The starting design was a 116-residue nanobody that sat against a largely helical surface of a Bacteroidota phosphohydrolase, engaging it with all three CDR loops and part of the framework. All structures and binding effects described here were predicted by computation, and none was measured in a laboratory.

Target sequence: MILKATEFAANKHRGQFRKGNLNTPYINHPIKVAYILERAGINDEEVLAAAILHDVIEDTDVTYSDIKNIFNERVADVVLEVSDDKELTKDERKDRQVKNAPRLSYEAKLIRIADKICNIQDVCGKDVPDWSYERKYEYLEWAKNVVDQIAGTHEVLENLFYDEHRWGRLKI

Starting nanobody: QVQLQESGGGLVQAGGSLRLSCAASGNTSGIKIMGWYRQAPGKEREFVAGIYEGKTAYADSVKGRFTISRDNAKNTVYLQMNSLKPEDTAVYYCAAREDLVLDFYWGQGTQVTVSS

Backbone model:
């Protein structure tokens, strides 16, 4: 399941890149999210596959039905839960992530925490040289607000997040 | 490929001071993040202090009492611990890592015991 999800996601993210000056292929991000989950002791293949696929609805032409038919309903449901509504503004999407976090399934909460770990590493690293201190700080605090809403989900992942948030605050 | 060696732990009376040292050896050129964590009996390992490119951060419980510093020429990080309290009793671990990696290199730990 995991290799199938990786091949599918790599094909759909073809020609997409992470922000920054390293020209990193986008597929590296969902692979790292799945890797963080596995490092934290999460070995459920459907959760790991959903992590690898978590941006394909949001960032490609992939639909819920495509994931359901190619993989299964559980994987498709989890990916949908962590996909933002593109019709909303950036600020509305950020607000919705905070407000809706407690309602996520356990599987979606795991992926949300791992995704925020990856994203704050990128924001606080040297990948976004054009971002101001204030923009990086606001991103860090927004990410913390999201994770705070799902405290009590998974101790190892939460400890990794709060540690990265602390180091991120130091780096910016 | 990085080794961390701690020193300076021991027994001290409340209100006293200790200075911990952590020397890094091996392939240290990529190490950007260094710091101290501690683990009290029956508790999880917790952050104490960190240093990154001269910037420092502290846990709230130690702010104003502890000072972290780094000697880049010796690849050594120090933790000056003043006004020690019994609650500071723990094994203190040196930690170091590269910027984009989640995994720390850890020292063996050094015991700090603060008697009342």
């Amino acid at each position: 399941m995991i290799l199938k999800a990786t091949e599918f996601a790599a094909n759909k993210h073809r020609g997409q890149f992470r922000k920054g000056n390293l020209n990193t292929p986008y597929i590296n991000h969902p692979i790292k999210v799945a890797y963080i989950l596995e490092r934290a002791g999460i070995n459920d293949e459907e959760v790991l596959a959903a992590a690898i696929l978590h941006d394909v609805i949001e960032d490609t032409d992939v639909t819920y039905s495509d994931i359901k038919n190619i993989f299964n309903e559980r994987v498709a449901d989890v990916v949908l839960e962590v996909s933002d509504d593109k019709e909303l503004t950036k600020d509305e999407r950020k607000d919705r992530q905070v407000k809706n976090a407690p309602r996520l399934s356990y599987e979606a909460k795991l992926i949300r925490i791992a995704d925020k770990i990856c994203n704050i590493q990128d924001v606080c690293g040297k990948d976004v040289p054009d971002w101001s201190y204030e923009r990086k700080y606001e991103y860090l605090e927004w990410a913390k607000n999201v994770v705070d809403q799902i405290a009590g989900t998974h101790e190892v992942l939460e400890n990794l997040f709060y540690d990265e948030h602390r180091w991120g605050r130091l780096k910016i | 490929q990085v080794q961390l060696q701690e020193s300076g732990g021991g027994l001290v009376q409340a209100g006293g001071s200790l200075r911990l040292s952590c020397a890094a050896s091996g392939n240290t050129s990529g190490i950007k993040i260094m710091g101290w964590y501690r683990q009290a009996p029956g508790k999880e390992r917790e952050f104490v202090a960190g240093i990154y490119e001269g910037k420092t951060a502290y846990a709230d419980s130690v702010k104003g009492r502890f000072t972290i510093s780094r000697d880049n020429a010796k690849n050594t990080v120090y933790l000056q611990m003043n006004s020690l309290k019994p609650e500071d009793t723990a094994v203190y671990y040196c930690a170091a890592r590269e910027d984009l990696v989640l995994d720390f290199y850890w020292g063996q730990g050094t015991q700090v015991t603060v008697s009342s």

Residues were numbered sequentially along each chain, without an antibody numbering scheme. The binder's Ile33, Phe47 and Phe104 gathered around target Trp167, and its Tyr37 hydrogen-bonded to that tryptophan and to target Asp163. CDR2 lay against the target's C-terminal Leu170, Lys171 and Ile172. In CDR3, Arg97, Asp99 and Asp103 formed salt bridges with target Glu164, Lys171 and Arg39, respectively. Each step changed the binder and was compared with the parent, the best design up to that point.

Step 1 swapped valine 101 to glycine in CDR3, and the calculation was indifferent. Valine had only grazed target Gln121, whereas glycine formed a backbone hydrogen bond to it, and binder Leu102 gained contact with target Tyr35. These additions brought no clear advantage, and the parent was kept.

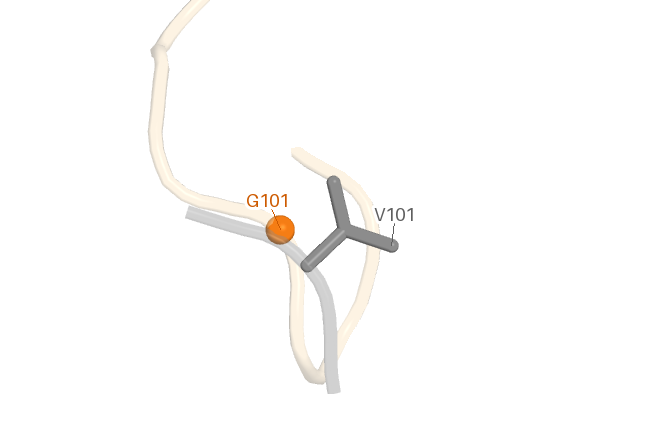
Valine 101 to glycine, with the old side chain in gray and the new residue in orange; target residues, blue in close-ups, were too distant to be drawn here. Throughout, dashed lines are the polar contacts of just the one model drawn; the text counts only contacts that most of the models share.

Step 2, arginine 97 to glutamine in CDR3, was strongly disfavored. Arginine had paired with target Glu164 while lying near the like-charged target Lys171. The variant could not be placed reliably on the target, which suggested that the salt bridge was worth more than any repulsion relieved by a neutral amide.

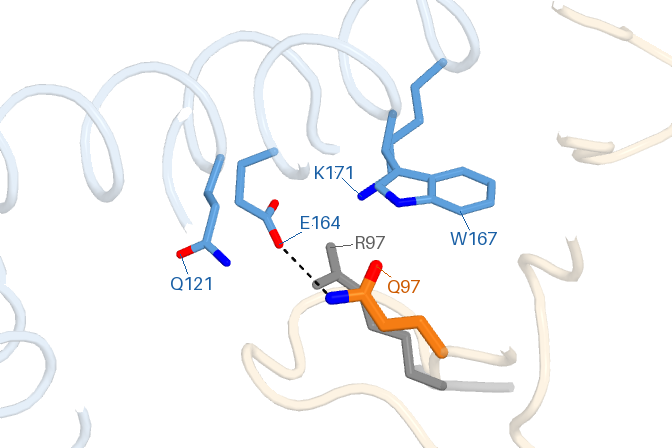
Arginine 97 to glutamine, with target Gln121, Glu164, Trp167 and Lys171.

In step 3, leucine 102 to threonine in CDR3 was disfavored. Leucine had rested against target Ile36 and Glu164, while the shorter, polar threonine hydrogen-bonded to target Gln121 instead. That bond apparently did not repay the lost nonpolar packing.

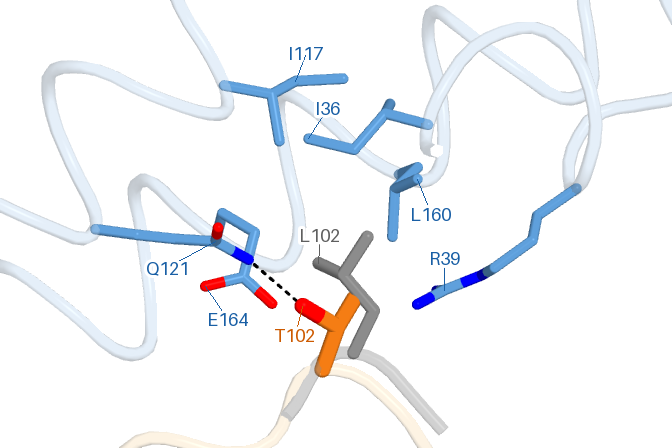
Leucine 102 to threonine, with target residues including Ile36, Gln121 and Glu164.

Step 4 combined tyrosine 52 to isoleucine, lysine 55 to isoleucine and phenylalanine 104 to arginine, a set the calculation strongly disfavored. In CDR2, Tyr52 had covered target Leu170 and Lys171, and Lys55 had lain along Leu170 while bonding to the backbone of target Ile172. In CDR3, Phe104 had offered an aromatic ring to target Trp167. No dependable complex emerged, and the loss could not be assigned to any single swap.

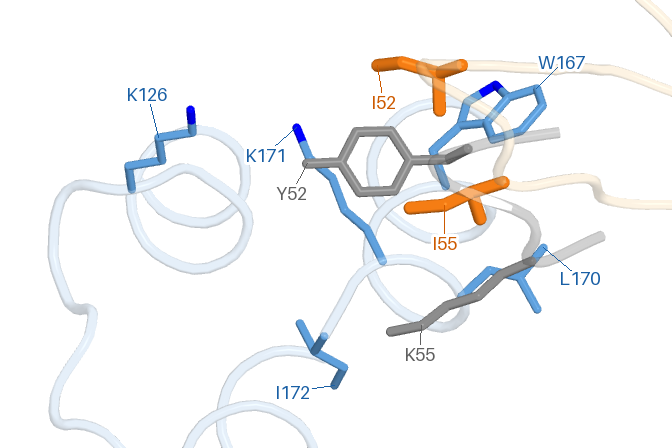
Tyrosine 52 to isoleucine and lysine 55 to isoleucine, near target Trp167, Leu170, Lys171 and Ile172.

Tyrosine 52 to methionine and lysine 55 to aspartate, made together in step 5, were strongly disfavored and left the binding mode uncertain. The pair removed the ring lying on target Leu170 and Lys171 and replaced a long hydrogen-bond donor with a short acid. Aspartate plausibly suited the backbone carbonyls of the target's C-terminus poorly, although it was not tested alone.

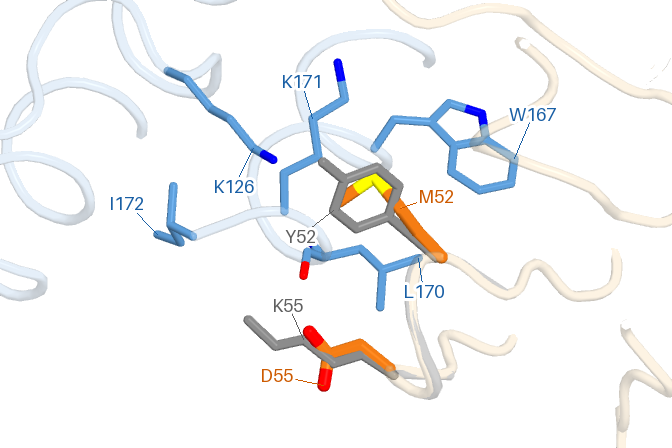
Tyrosine 52 to methionine and lysine 55 to aspartate, laid onto the parent's pose beside target Leu170, Lys171 and Ile172.

Step 6 paired lysine 55 to arginine with valine 101 to glutamine, and the calculation favored the result. Binder Arg55 still lay on target Leu170, but its hydrogen bonding extended beyond Ile172 to the backbone of target Leu170 and Lys171, as a broad guanidinium group allows. Binder Gln101 made a backbone hydrogen bond to target Gln121. Because glycine had made that bond without benefit, arginine seemed the likelier contributor, though neither swap was isolated. Both were carried forward.

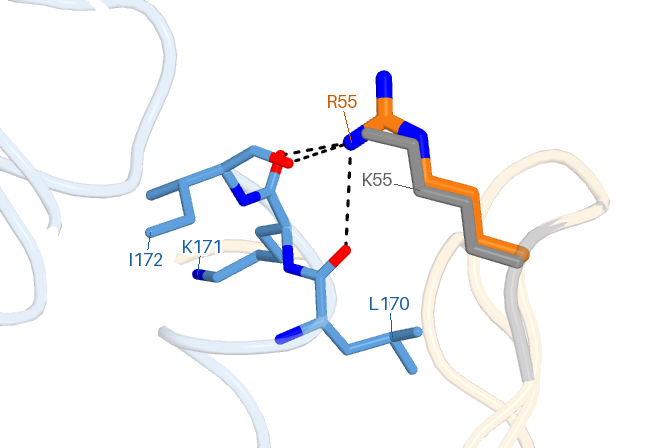
Lysine 55 to arginine, with target Leu170, Lys171 and Ile172.

In step 7, lysine 32 to arginine in the binder's CDR1 was favored and entered the parent. The lysine had lacked a steady partner, and arginine only brushed target Lys126. Elsewhere, binder Leu100 gained a backbone hydrogen bond to the target's own Lys32, while binder Arg55 lost its bond to target Ile172 and binder Asp99 its salt bridge to target Lys171. This mixed exchange did not clearly explain the gain.

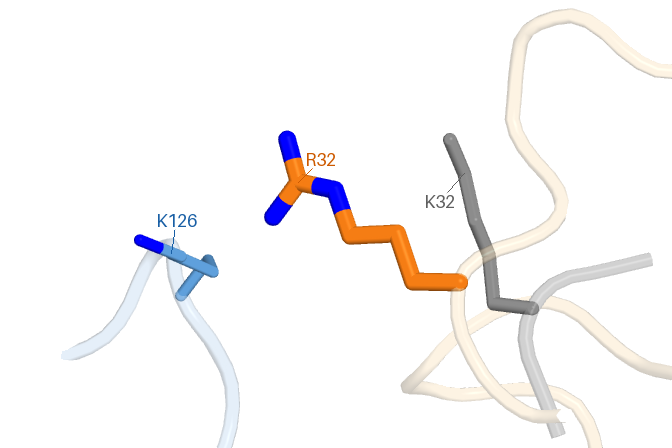
Binder lysine 32 to arginine, with target Lys126.

Step 8 introduced glycine 50 to asparagine in CDR2 and leucine 100 to proline in CDR3, and was strongly disfavored, with no reliable placement. Binder Gly50 had sat at the edge of target Trp167 and Leu170, where a side chain may have lacked room. Binder Leu100 had leaned on target Gln121 and bonded through its backbone to target Lys32, an arrangement that proline's rigid ring could have distorted.

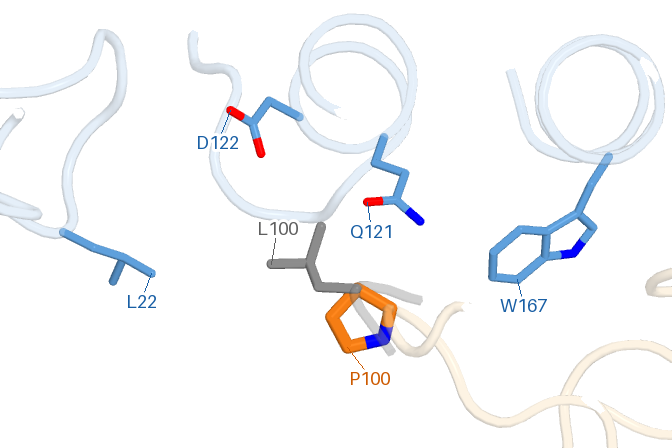
Leucine 100 to proline, with target Leu22, Gln121, Asp122 and Trp167.

Arginine 55 to tyrosine and alanine 57 to tryptophan made up step 9, which the calculation strongly disfavored. Both original CDR2 residues had touched target Leu170, with arginine also bonding to the target backbone there and at Lys171. The variant had no well-defined pose. Loss of those bonds and crowding by the large rings were both possible causes.

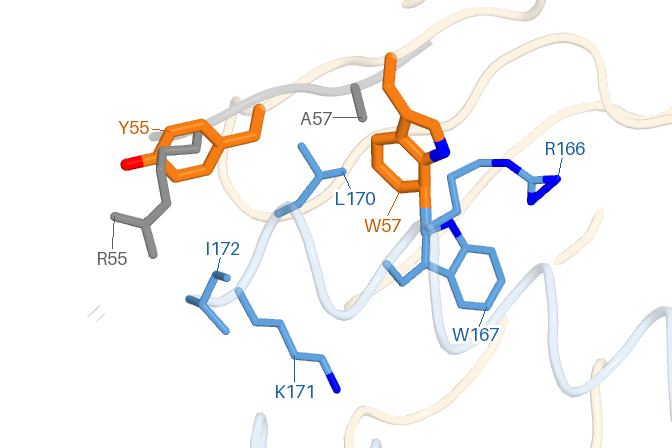
Arginine 55 to tyrosine and alanine 57 to tryptophan, near target Arg166, Trp167, Leu170 and Lys171.

Step 10, glycine 54 to aspartate in CDR2, was neither favored nor disfavored. Neither residue held a steady contact with the target. Binder Leu102 picked up packing against target Arg39 and Leu160 without evident benefit, and the swap was not retained.

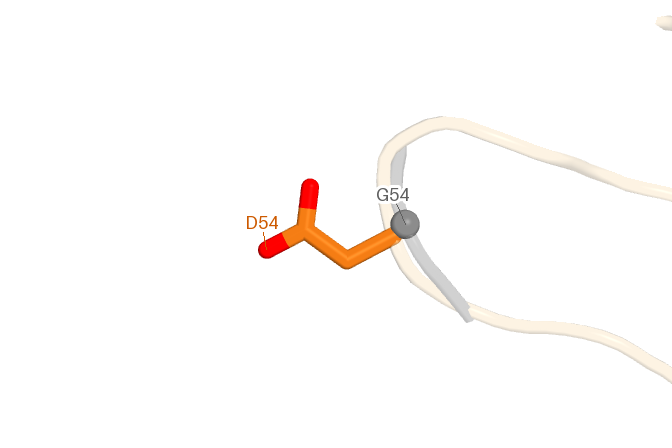
Glycine 54 to aspartate, with no target residue near enough to be drawn.

Step 11 brought together tyrosine 52 to isoleucine, aspartate 99 to glutamate and leucine 102 to valine, and was disfavored. Binder Ile52 kept tyrosine's contacts and added target Trp167. Binder Glu99 lay against target Gly125 and Lys171 but lacked aspartate's backbone hydrogen bond to the latter. Binder Val102 reached only target Ile36, where leucine had also spanned Lys32 and Tyr35. The binder's Arg55 regained its bond to target Ile172, while its Glu53 lost a salt bridge to target Lys126. Reduced packing at position 102 echoed step 3, but the accompanying swaps left the cause open.

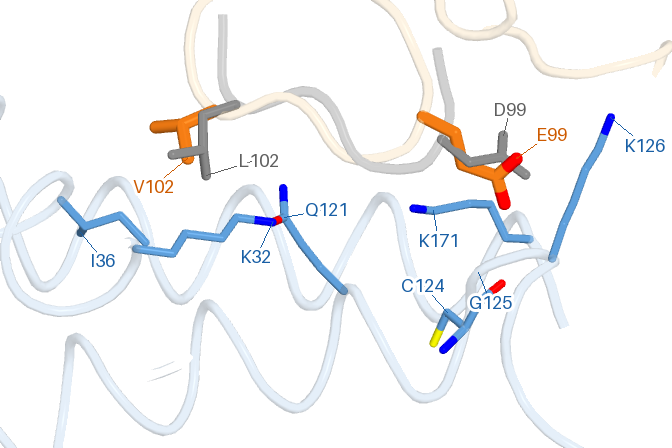
Aspartate 99 to glutamate and leucine 102 to valine, near target Lys32, Ile36, Gly125 and Lys171.

In step 12, glycine 50 to isoleucine, alanine 57 to isoleucine and aspartate 99 to tyrosine were together strongly disfavored, and no trustworthy complex was obtained. The small CDR2 residues had sat beside target Leu170, and binder Asp99 had made a backbone hydrogen bond to target Lys171. As in steps 8 and 9, bulk at position 50 or 57 may have prevented close approach, though the tyrosine could also have contributed.

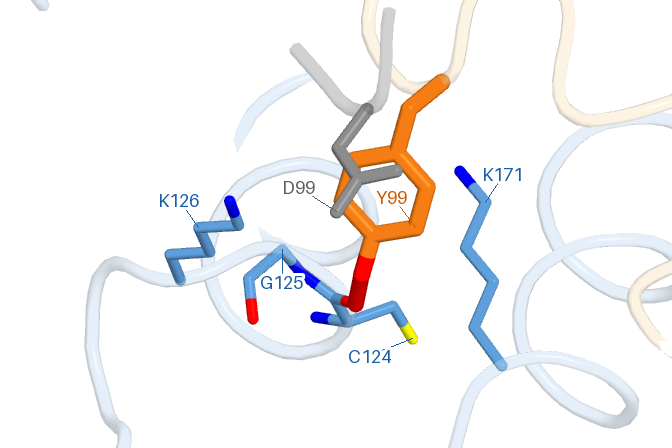
Aspartate 99 to tyrosine, with target Cys124, Gly125, Lys126 and Lys171.

Glutamate 98 to glycine, in step 13, made no appreciable difference to the calculation. This CDR3 position had no steady target partner in either form, and the only new feature was the approach of binder Arg32 to the like-charged target Lys126. The parent stood.

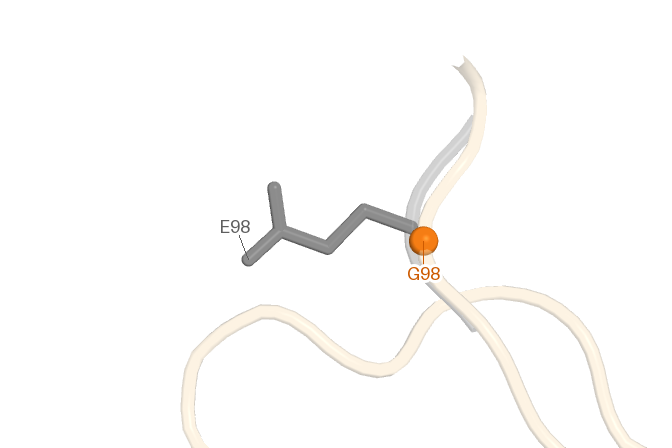
Glutamate 98 to glycine, with no target residue within drawing range.

Step 14 swapped phenylalanine 104 to tyrosine and came out about level with the parent. Packing against target Trp167 gave way to hydrogen bonds with target Asp163 and Trp167, and contacts were added at binder positions 55, 57 and 99. However, binder Tyr37 lost its packing against Asp163 and its bond to Trp167, and binder Phe47 lost contact with that tryptophan. Gains and losses appeared to cancel, and the variant was not adopted.

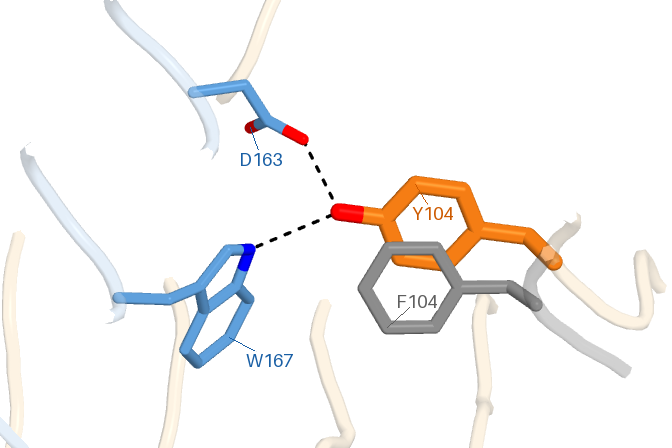
Phenylalanine 104 to tyrosine, with target Asp163 and Trp167.

Step 15 combined threonine 28 to isoleucine, alanine 57 to glycine and phenylalanine 104 to tyrosine, and was favored by the calculation. Position 28 in CDR1 made no steady contact before or after. Binder Gly57 only skimmed target Leu170, where alanine had packed, and binder Arg55 also stopped packing there. Binder Tyr104 again bonded to target Asp163 and Trp167, this time with the framework contacts intact, and binder Asp99 settled against target Lys171. The accompanying swaps may have helped accommodate the tyrosine, but their roles were not separated. All three were carried forward.

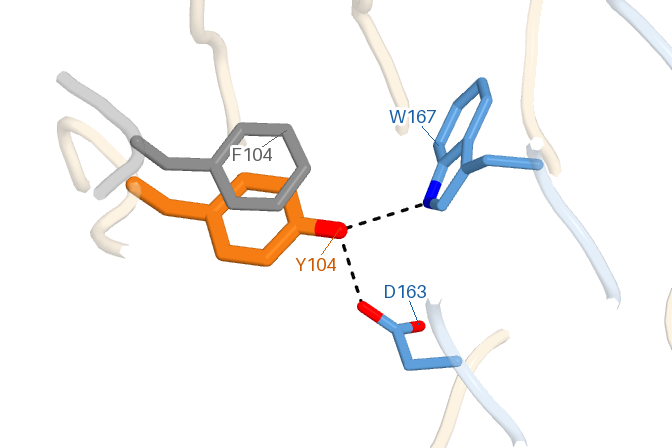
Phenylalanine 104 to tyrosine in step 15, beside target Asp163 and Trp167.

Step 16 repeated arginine 97 to glutamine on this parent, and it was again strongly disfavored. Without the charge that paired with target Glu164, the binder could not be positioned with confidence, reinforcing the inference that this salt bridge anchored CDR3.

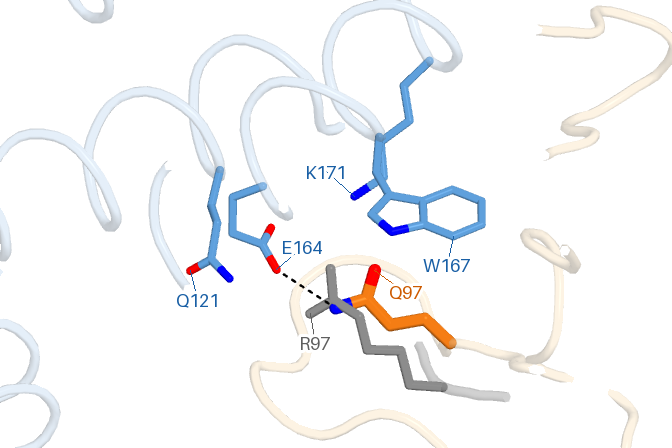
Arginine 97 to glutamine in step 16, beside target Gln121, Glu164, Trp167 and Lys171.

In step 17, arginine 32 to glutamine with glutamine 101 to proline was strongly disfavored. Binder Arg32 had rested against target Lys126 despite their like charges, and binder Gln101 had bonded through its backbone to target Gln121. Neither replacement held a steady contact. Binder Asp99 lost its hold on target Lys171 and binder Leu100 its bond to target Lys32, although binder Arg55 again packed against target Leu170. Proline, which lacks an amide hydrogen and restricts the backbone, may have reshaped CDR3, but its effect was not isolated.

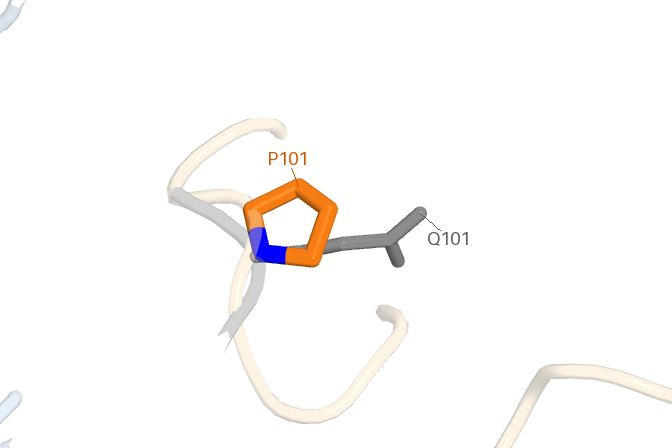
Glutamine 101 to proline, with no target residue close enough to be drawn.

The best design overall came from step 15 and carried Ile28, Arg32, Arg55, Gly57, Gln101 and Tyr104. The calculation strongly favored it over the start, and its interface was predicted with confidence.

Final nanobody: QVQLQESGGGLVQAGGSLRLSCAASGNISGIRIMGWYRQAPGKEREFVAGIYEGRTGYADSVKGRFTISRDNAKNTVYLQMNSLKPEDTAVYYCAAREDLQLDYYWGQGTQVTVSS

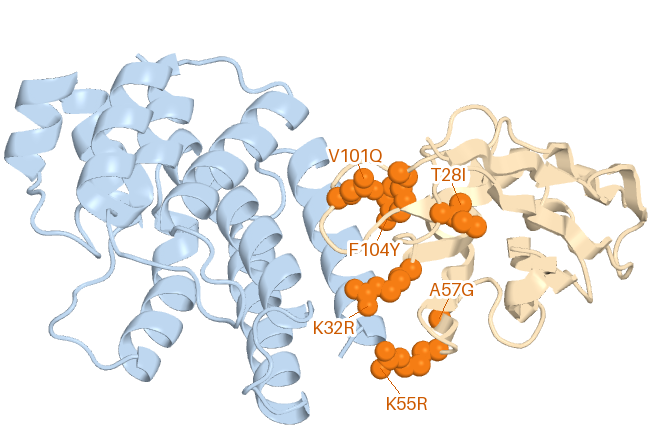
The whole final complex, with the target in pale blue, the binder in pale orange and side chains differing from the start as orange spheres.

Against this target, the predictions favored a binder that surrounded target Trp167 with nonpolar and aromatic side chains at positions 33, 37, 47 and 104, with tyrosine at 104 improving on the parent only in combination. They favored arginine at 97 opposite target Glu164, a full-length leucine at 102 against target Ile36, and a long hydrogen-bond donor such as arginine at 55 for the target's C-terminal backbone. The best model also kept binder Tyr52 on target Leu170 and Lys171, binder Asp103 paired with target Arg39, and backbone hydrogen bonds from binder positions 99 to 101 to target Lys171, Lys32 and Gln121. Swaps at the noncontacting positions 54 and 98 changed little. The predictions disfavored neutralizing position 97 or shortening position 102 and, on the evidence of combined swaps only, added bulk at 50 or 57 and proline at 100 or 101.